Editing an antibody Fv against a YorP family protein

We start with an antibody Fv whose heavy chain (HC) and light chain (LC) sit together over a set of strands and a connecting turn in a YorP family protein from Metabacillus.

The starting design: VH: QVQLVQSGAEVKKPGSSVKVSCKASGGTFSRYIFSWVRQAPGQGLEWMGWITVFFGTTNYAQKFQGRVIITADESSNTAYMELNSLKSEDTAVYYCAKDGYVLGSSGGIYYPGMADIWGQGTMVTVSS VL: DIVLTQTPLSLPVSLGDQASISCRSSQSLDSDRRPTYLHWYLQKPGQSPKLLIYKVSDRYSGVPDRFSGSGSGTDFTLKISRVEAEDLGVYFCSQGYSGDTVTFGAGTKLELK

The target: MPKYFTFEIGDMVIVNDHSKNQIPYEVGKKGQIISTLEVSQYDYEVLLENGTLCRFREIELNKLYK

Here is the predicted structure of the unmutated complex.
Amino acid sequence: MPKYFTFEIGDMVIVNDHSKNQIPYEVGKKGQIISTLEVSQYDYEVLLENGTLCRFREIELNKLYK
Amino acid sequence: QVQLVQSGAEVKKPGSSVKVSCKASGGTFSRYIFSWVRQAPGQGLEWMGWITVFFGTTNYAQKFQGRVIITADESSNTAYMELNSLKSEDTAVYYCAKDGYVLGSSGGIYYPGMADIWGQGTMVTVSS
Amino acid sequence: DIVLTQTPLSLPVSLGDQASISCRSSQSLDSDRRPTYLHWYLQKPGQSPKLLIYKVSDRYSGVPDRFSGSGSGTDFTLKISRVEAEDLGVYFCSQGYSGDTVTFGAGTKLELK
């Protein structure tokens, strides 16, 4: 079954605390959706404000509306 | 095609400050991440900090926290590193280096996560 | 901070030798969330560092294929299949695992016997 993606490439997001035990340093960082991941346990690649490209599940991200 | 040209060598007294510039030509300045790296004579490379121009965020190595200020000026395509309260141990060549992202034609954005272009270095000598 | 330990610190060679340089990190750099941000630079005397290998094994543009990188976890290796005079200098590994900080190894000087 193809994945369904709520966020689009280019969307601004923030890392929420859903997975804080796994990614404590990423919580609260802002970023931009760079790509969607069809075949992966993760859903998005996100360029974080600290310059890293990091993978997240959709539930780990909130959209920033601007 | 990107080039980074740094300001000239400086001789400073202990307790003073230095501000080194790094002017970028080519590419899209707002998409750059600039790192500042220094090298004392005969020593290795020491990362000082970086700035992500797009996000306007900085991060500094713990050793330099409180003494270093890294900024970027989009109007002049220039990044700056200011180091305060200079000591003789701060005598070094100071490099700027950039990382950045390139929009891929197939919808991917590539971030190399590495410093691919380096400035020529700026010698800063701190002596009484 | 993640510490990178390079061995050897000095590597005397003859031209045409195979050379191998190790970079060991104080913690695993592997992640299923991020690329492994482990890179190699060459600094020739009087020059700025130049990028050779990024993300463990990817050669930067213009770097000859006699340079190869490999490794995972905490152990990474740069190999030069046949050393040429232009390869002499100091080799540094670097990492940016979290993206918050960057660290370098102390360097390995590749020099003639």

Every structure and binding outcome here comes from a computed prediction, with nothing measured. Numbering is sequential along each chain, and antibody residues carry the prefix HC or LC.

HC I33, W50, T52 and T57 gather around the target's turn, E49 to G51. Nearby, HC F55 lies against target M12, G31, L48 and E49, and HC Y101 against target L47. LC D32, R33, R34 and Y37 cover the strand after the turn and its surroundings, while LC S98 and D100 hydrogen-bond to target N50. This design is our first running best.

Round 1. We make HC I33E, HC Y101W and LC R33Y, and predicted binding is greatly reduced. The arginine forms a salt bridge with target E60, hydrogen-bonds to Q22 and the R55 backbone, and rests against I23, Y42 and C54. Tyrosine cannot supply its charge, which may matter. But the variant cannot be placed reliably, and the HC edits also alter residues that touch target G51 and L47.

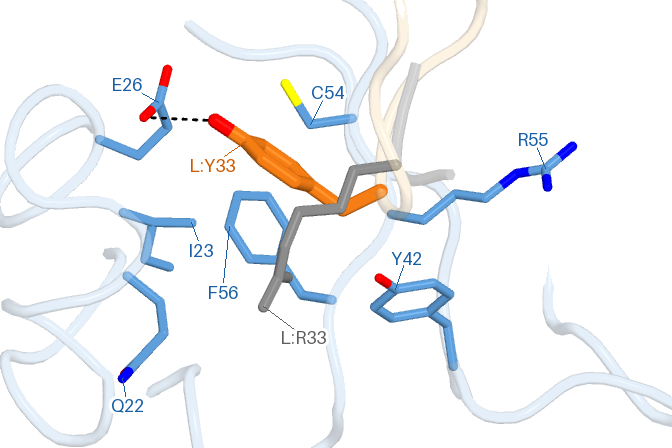
LC R33Y, with the old side chain in gray, the new one in orange, and target residues including Q22, Y42 and R55 in blue. The close-ups each come from a single predicted structure, whose polar contacts are dashed; some don't hold up in repeat predictions, and the text doesn't count them.

Round 2. Together, HC I33H, LC D32V and LC S98T are predicted to weaken binding. The histidine adds a hydrogen bond to the backbone of target N50, and the threonine adds packing against target Y25. Valine, however, cannot make the aspartate's hydrogen bonds to target Q41 and Y42, and only grazes Y42. That loss plausibly outweighs the gains.

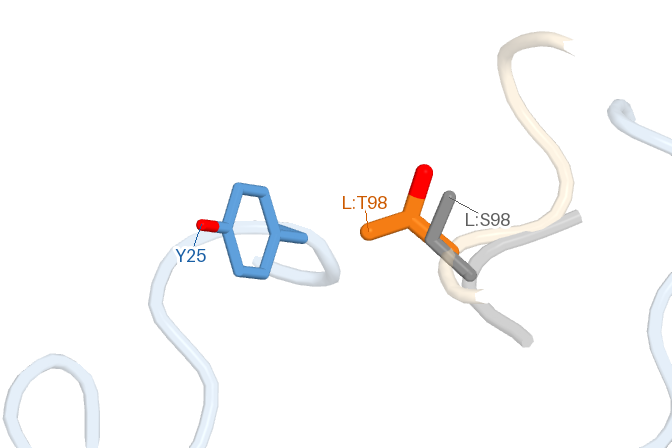
LC S98T beside target Y25.

Round 3. For LC D32L, LC R33V and LC S98L, the predicted effect is strongly negative. No dependable structure emerges, so we can reason only from the old contacts. Hydrocarbon side chains replace the groups that bond to target Q41, Y42, Q22 and E60, probably leaving that polar patch without partners.

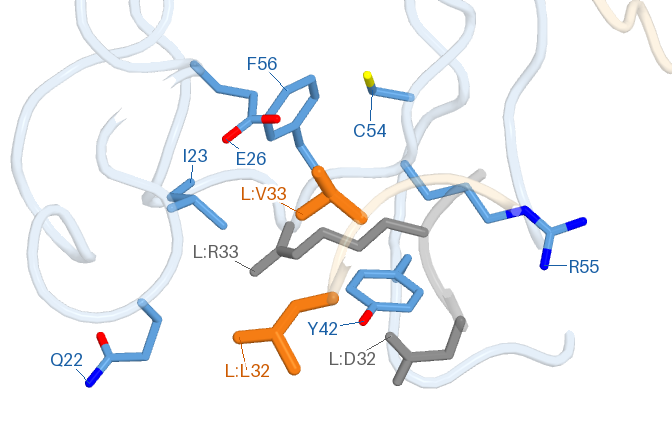
LC R33V and LC D32L near target Q22, I23, Y42 and R55.

Round 4. Next come HC F55Y, LC R34T and LC D100E, which are predicted to diminish binding. The tyrosine reaches the backbone of target Q32 but gives up L48. The glutamate keeps the links to target K29 and N50, although nearby LC S98 loses its bond to N50. Threonine still touches target C54 but cannot keep the salt bridge to E26, one likely cost among several.

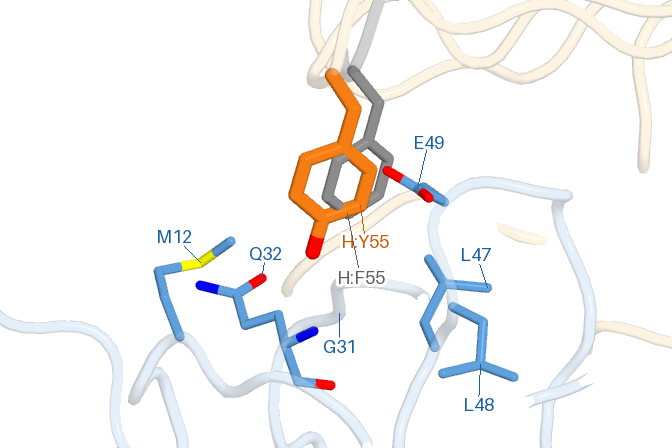
HC F55Y among target M12, G31, Q32, L48 and E49.

Round 5. With HC F55N, HC I109R and LC R33T, predicted binding is sharply reduced. The isoleucine only brushes target L53, whereas the phenylalanine covers the patch around target M12 and the original arginine reaches E60. Shortening those last two side chains seems the likelier cause, though the new arrangement is too uncertain to read.

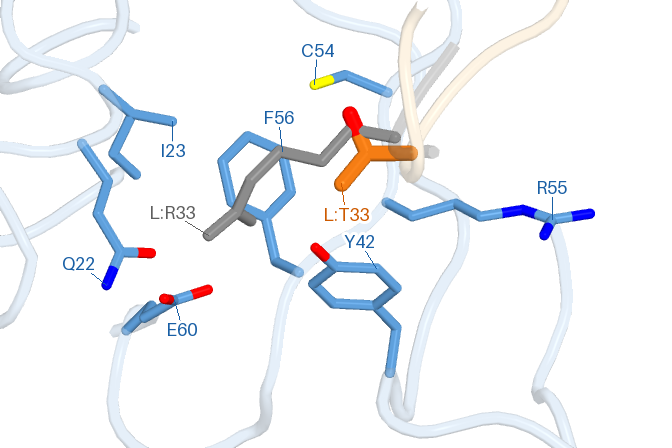
LC R33T, laid onto the earlier design's pose, with target Q22, Y42, R55 and E60.

Round 6. The combination of HC I109G, LC R33Y and LC S98F is predicted to weaken binding severely. Again we have no trustworthy placement. The edit shared with round 1 is LC R33Y, so suspicion falls on losing the arginine's bonds to target Q22 and E60, although a bulky ring near target N50 could contribute.

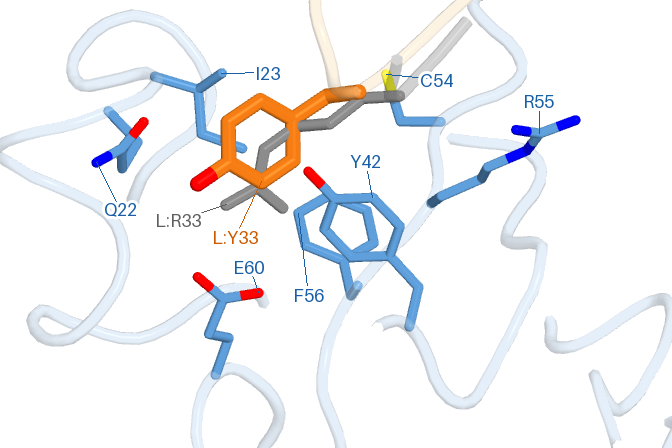
LC R33Y with target Q22, I23, Y42 and E60.

Round 7. We try HC Y101W, HC P112M and LC R33Y, and the predicted effect is large and negative. The proline has no lasting target contact, and HC Y101 leans on target L47. Where their replacements sit is unresolved. The recurring loss of the LC arginine is the simplest explanation, but it has not been tested alone.

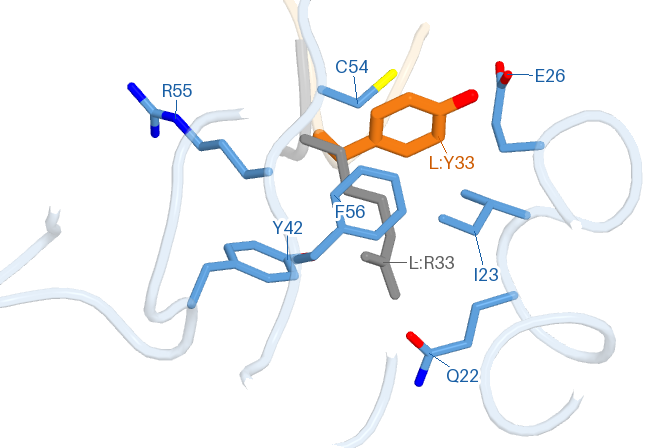
LC R33Y alongside target I23, E26, Y42 and C54.

Round 8. LC D32M, LC R33Q and LC Y37N are predicted to diminish binding greatly. This time we can inspect the contacts. Glutamine keeps the bonds to the backbone of target R55 but loses Q22, C54 and E60. Methionine touches target Y42 without the aspartate's hydrogen bonds, and asparagine drops the tyrosine's hold on target T52 and L53. Preserving the backbone pairing is apparently not enough when these other contacts go.

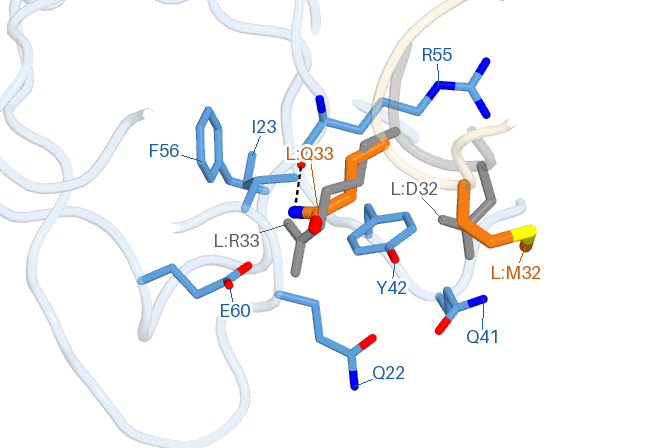
LC R33Q and LC D32M with target Q22, Q41, Y42, R55 and E60.

Round 9. After HC F55L, LC G96V and LC S98Y, predicted binding is much reduced. Leucine retains target E49 but lets go of M12, G31 and L48, suggesting that this surface suits a broad, flat ring. The valine finds no stable contact, and the tyrosine meets target Y25 while the backbone bond to N50 disappears. So a large loss can occur with LC R33 still present.

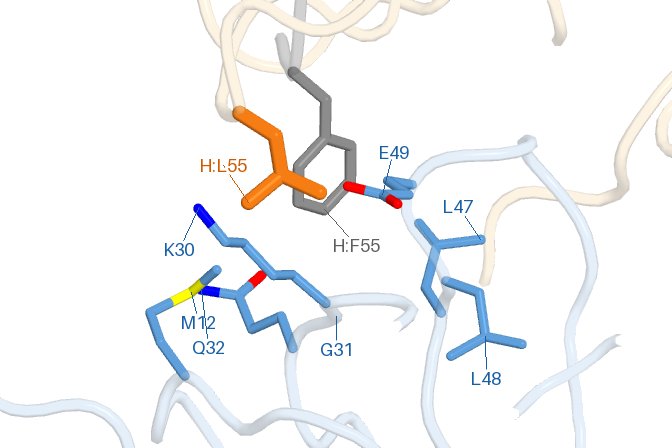
HC F55L near target M12, G31, L48 and E49.

Round 10. The edits are LC R33N, LC P35A and LC D100E, and their predicted effect is heavily negative. The modelled complex is too uncertain to give new contacts. Asparagine is neutral and probably too short to span the arginine's site out to target E60. Replacing the proline beside target L53 may also loosen the loop.

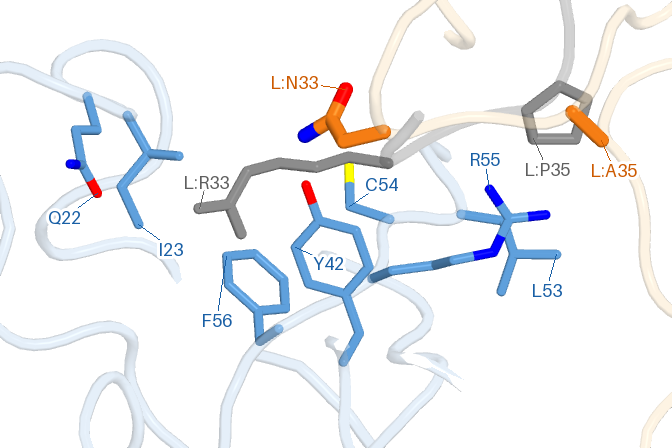
LC R33N and LC P35A with target Y42, L53, C54 and R55.

Round 11. HC Y32F, HC P112G and LC G96I are predicted to strengthen binding. The isoleucine packs against target T52, which glycine hardly reaches, so it may be filling spare room. The new HC glycine lightly touches target G51, the phenylalanine makes no lasting contact, and LC S98 loses its bond to target N50. We cannot separate the contributions, and all three edits go forward in the new running best.

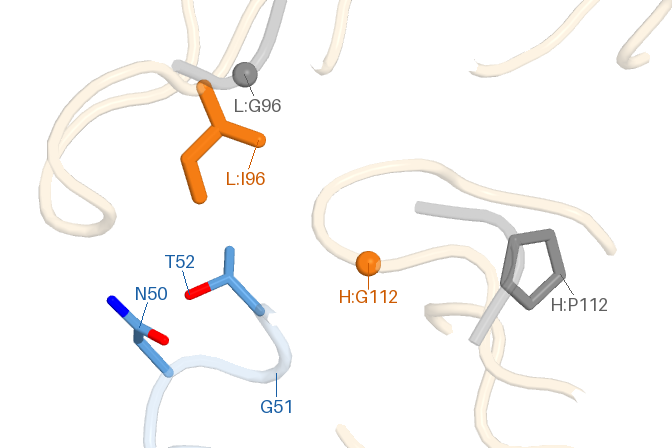
LC G96I and HC P112G beside target N50, G51 and T52.

Round 12. On that background we make HC Y101K, LC D32V and LC P35V, and predicted binding is steeply reduced. Lysine loses the ring's packing against target L47 and G51. As in round 2, LC V32 forfeits the hydrogen bonds to target Q41 and Y42, and LC R33 slips off target C54. The proline's faint touch on target L53 goes too. Losses on both chains may explain the size of the drop.

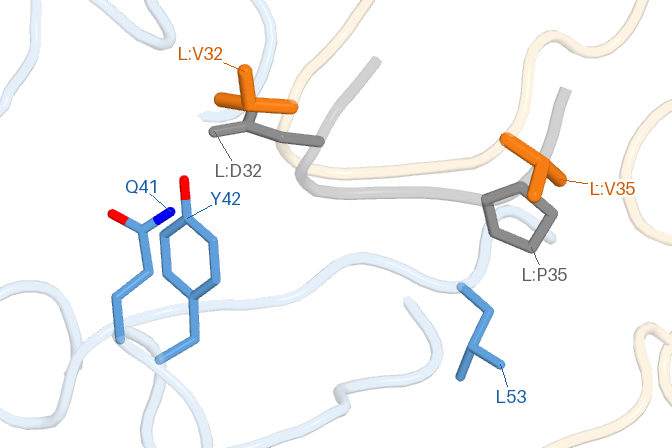
LC D32V and LC P35V with target Q41, Y42 and L53.

Round 13. For HC W50S, HC F55R and LC R34F, the predicted effect is negative. Serine loses the tryptophan's contact with target N50. The new arginine keeps target M12 and bonds to Q32, but leaves K30, G31 and E49, while the LC phenylalanine gives up the salt bridge to target E26. HC Y111 gains a backbone bond to target G51, which apparently does not compensate.

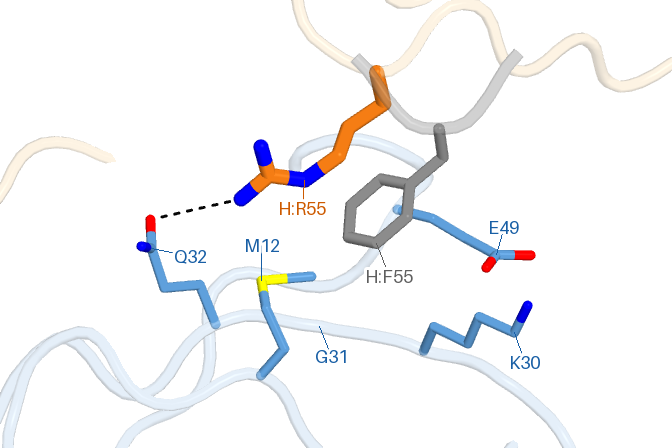
HC F55R among target M12, K30, G31, Q32 and E49.

Round 14. Introducing HC F54L, HC F55K and LC S98F is predicted to weaken binding. In the running best, both HC rings rest on target M12. Neither replacement holds a contact, and HC T52 loses target E49 as well. LC F98 touches target Y25, as the serine does, so the HC changes are the more likely cause.

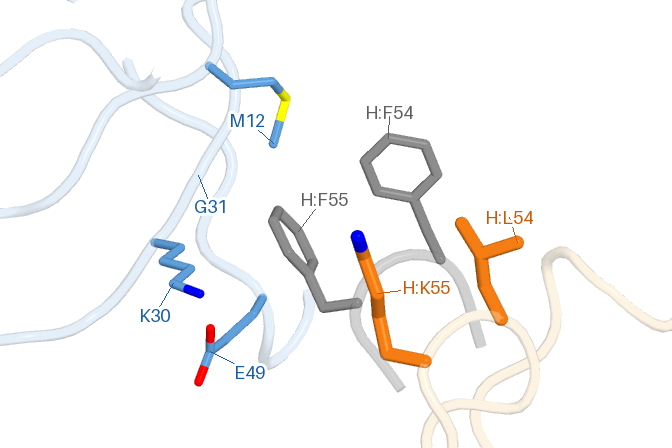
HC F55K and HC F54L near target M12, K30, G31 and E49.

Round 15. With HC I33A, LC G99R and LC D100L, predicted binding is reduced. Alanine falls short of target G51. The arginine engages target Y25, but that position's backbone bond to N50 is gone. Leucine trades the salt bridge with target K29 for packing on N50 and T52, while HC W50 and LC Y37 lose their own packing there. The exchange appears to cost more than it returns.

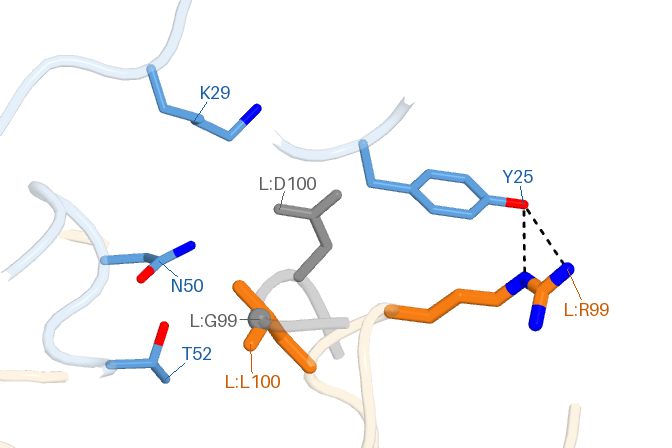
LC D100L and LC G99R with target Y25, K29, N50 and T52.

Round 16. We make HC I33M, HC G56S and LC D30V, and predicted binding is improved. The flexible methionine lies against target N50, where isoleucine meets G51. Around it, HC W50 gains packing on target E49, LC D100 gains packing on target N50, and the LC S98 backbone bonds to target K29. This suggests a snugger fit around the turn. The other two edits make no lasting contact but could act indirectly, and all three join the running best.

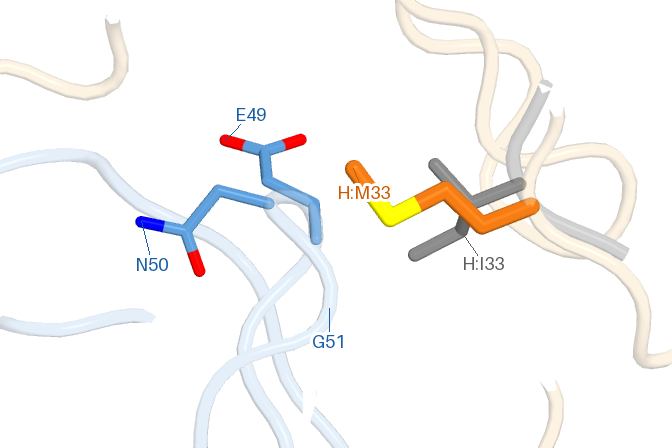
HC I33M beside target E49, N50 and G51.

Round 17. HC R31F, HC A115E and LC R33Y are predicted to diminish binding sharply. The tyrosine keeps much of the arginine's packing and bonds to target E26, yet loses Q22 and E60, and neighbouring LC D32 comes away from target Q41 and Y42. HC F31 also loses a hydrogen bond to target Q32, while HC E115 stays out of contact. Packing seems a poor substitute for these polar links.

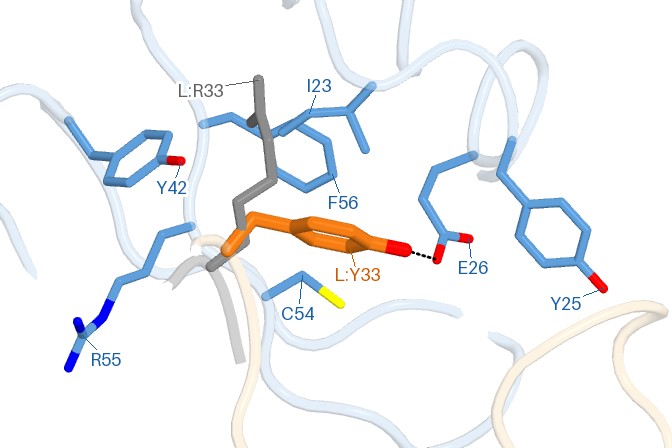
LC R33Y among target I23, E26, Y42, C54 and R55.

Round 18. With HC G104D, HC Y111I and LC Y97D, predicted binding is essentially unchanged. The glycine has no stable contact, and the tyrosines only skim target G51 and N50. Their replacements add nothing new, so there is probably little here to gain or lose through these edits. The running best stays as it is.

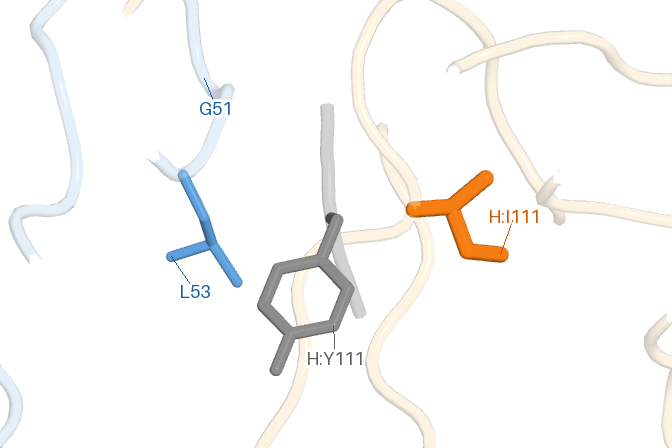
HC Y111I near target G51 and L53.

The best design overall comes from round 16. It carries HC Y32F, I33M, G56S and P112G with LC D30V and G96I, and its predicted binding is greatly improved over the start. In its confidently modelled interface, HC G112 pairs backbone to backbone with target G51.

The final design: VH: QVQLVQSGAEVKKPGSSVKVSCKASGGTFSRFMFSWVRQAPGQGLEWMGWITVFFSTTNYAQKFQGRVIITADESSNTAYMELNSLKSEDTAVYYCAKDGYVLGSSGGIYYGGMADIWGQGTMVTVSS VL: DIVLTQTPLSLPVSLGDQASISCRSSQSLVSDRRPTYLHWYLQKPGQSPKLLIYKVSDRYSGVPDRFSGSGSGTDFTLKISRVEAEDLGVYFCSQIYSGDTVTFGAGTKLELK

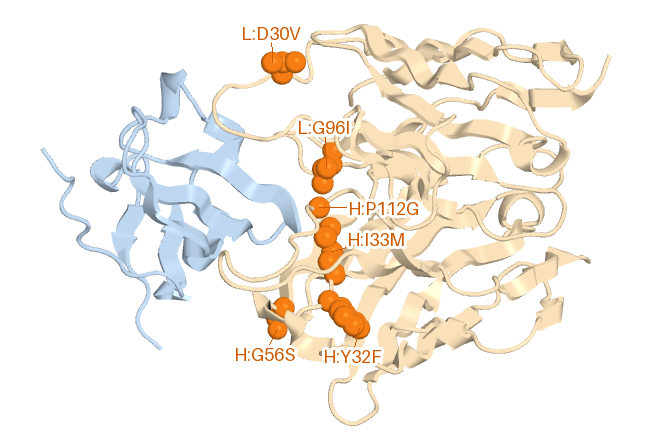
The whole final complex, with the target in pale blue, the binder in pale orange and the side chains that differ from the start as orange spheres.

So what does this target want? Because the edits always come in groups, each preference is an inference. The predictions most consistently favor LC R33, long enough to lie along target I23, Y42 and C54 and charged to pair with E60. Every variant replacing it fares far worse. They also favor LC D32 as a hydrogen-bond partner for target Q41 and Y42, positive LC R34 opposite target E26, and negative LC D100 opposite target K29.

For packing, the predictions favor aromatic rings: HC F54 and F55 over target M12, HC W50 at the turn, and LC Y37 along target T52 and L53. Around the turn, they favor a combination of flexible HC M33, hydrophobic LC I96 and small HC G112, whose backbone can approach closely. They argue against neutralizing the charge pairs, making LC D32 hydrophobic, or exchanging the HC F55 ring for a smaller or charged side chain, even when new contacts appear elsewhere.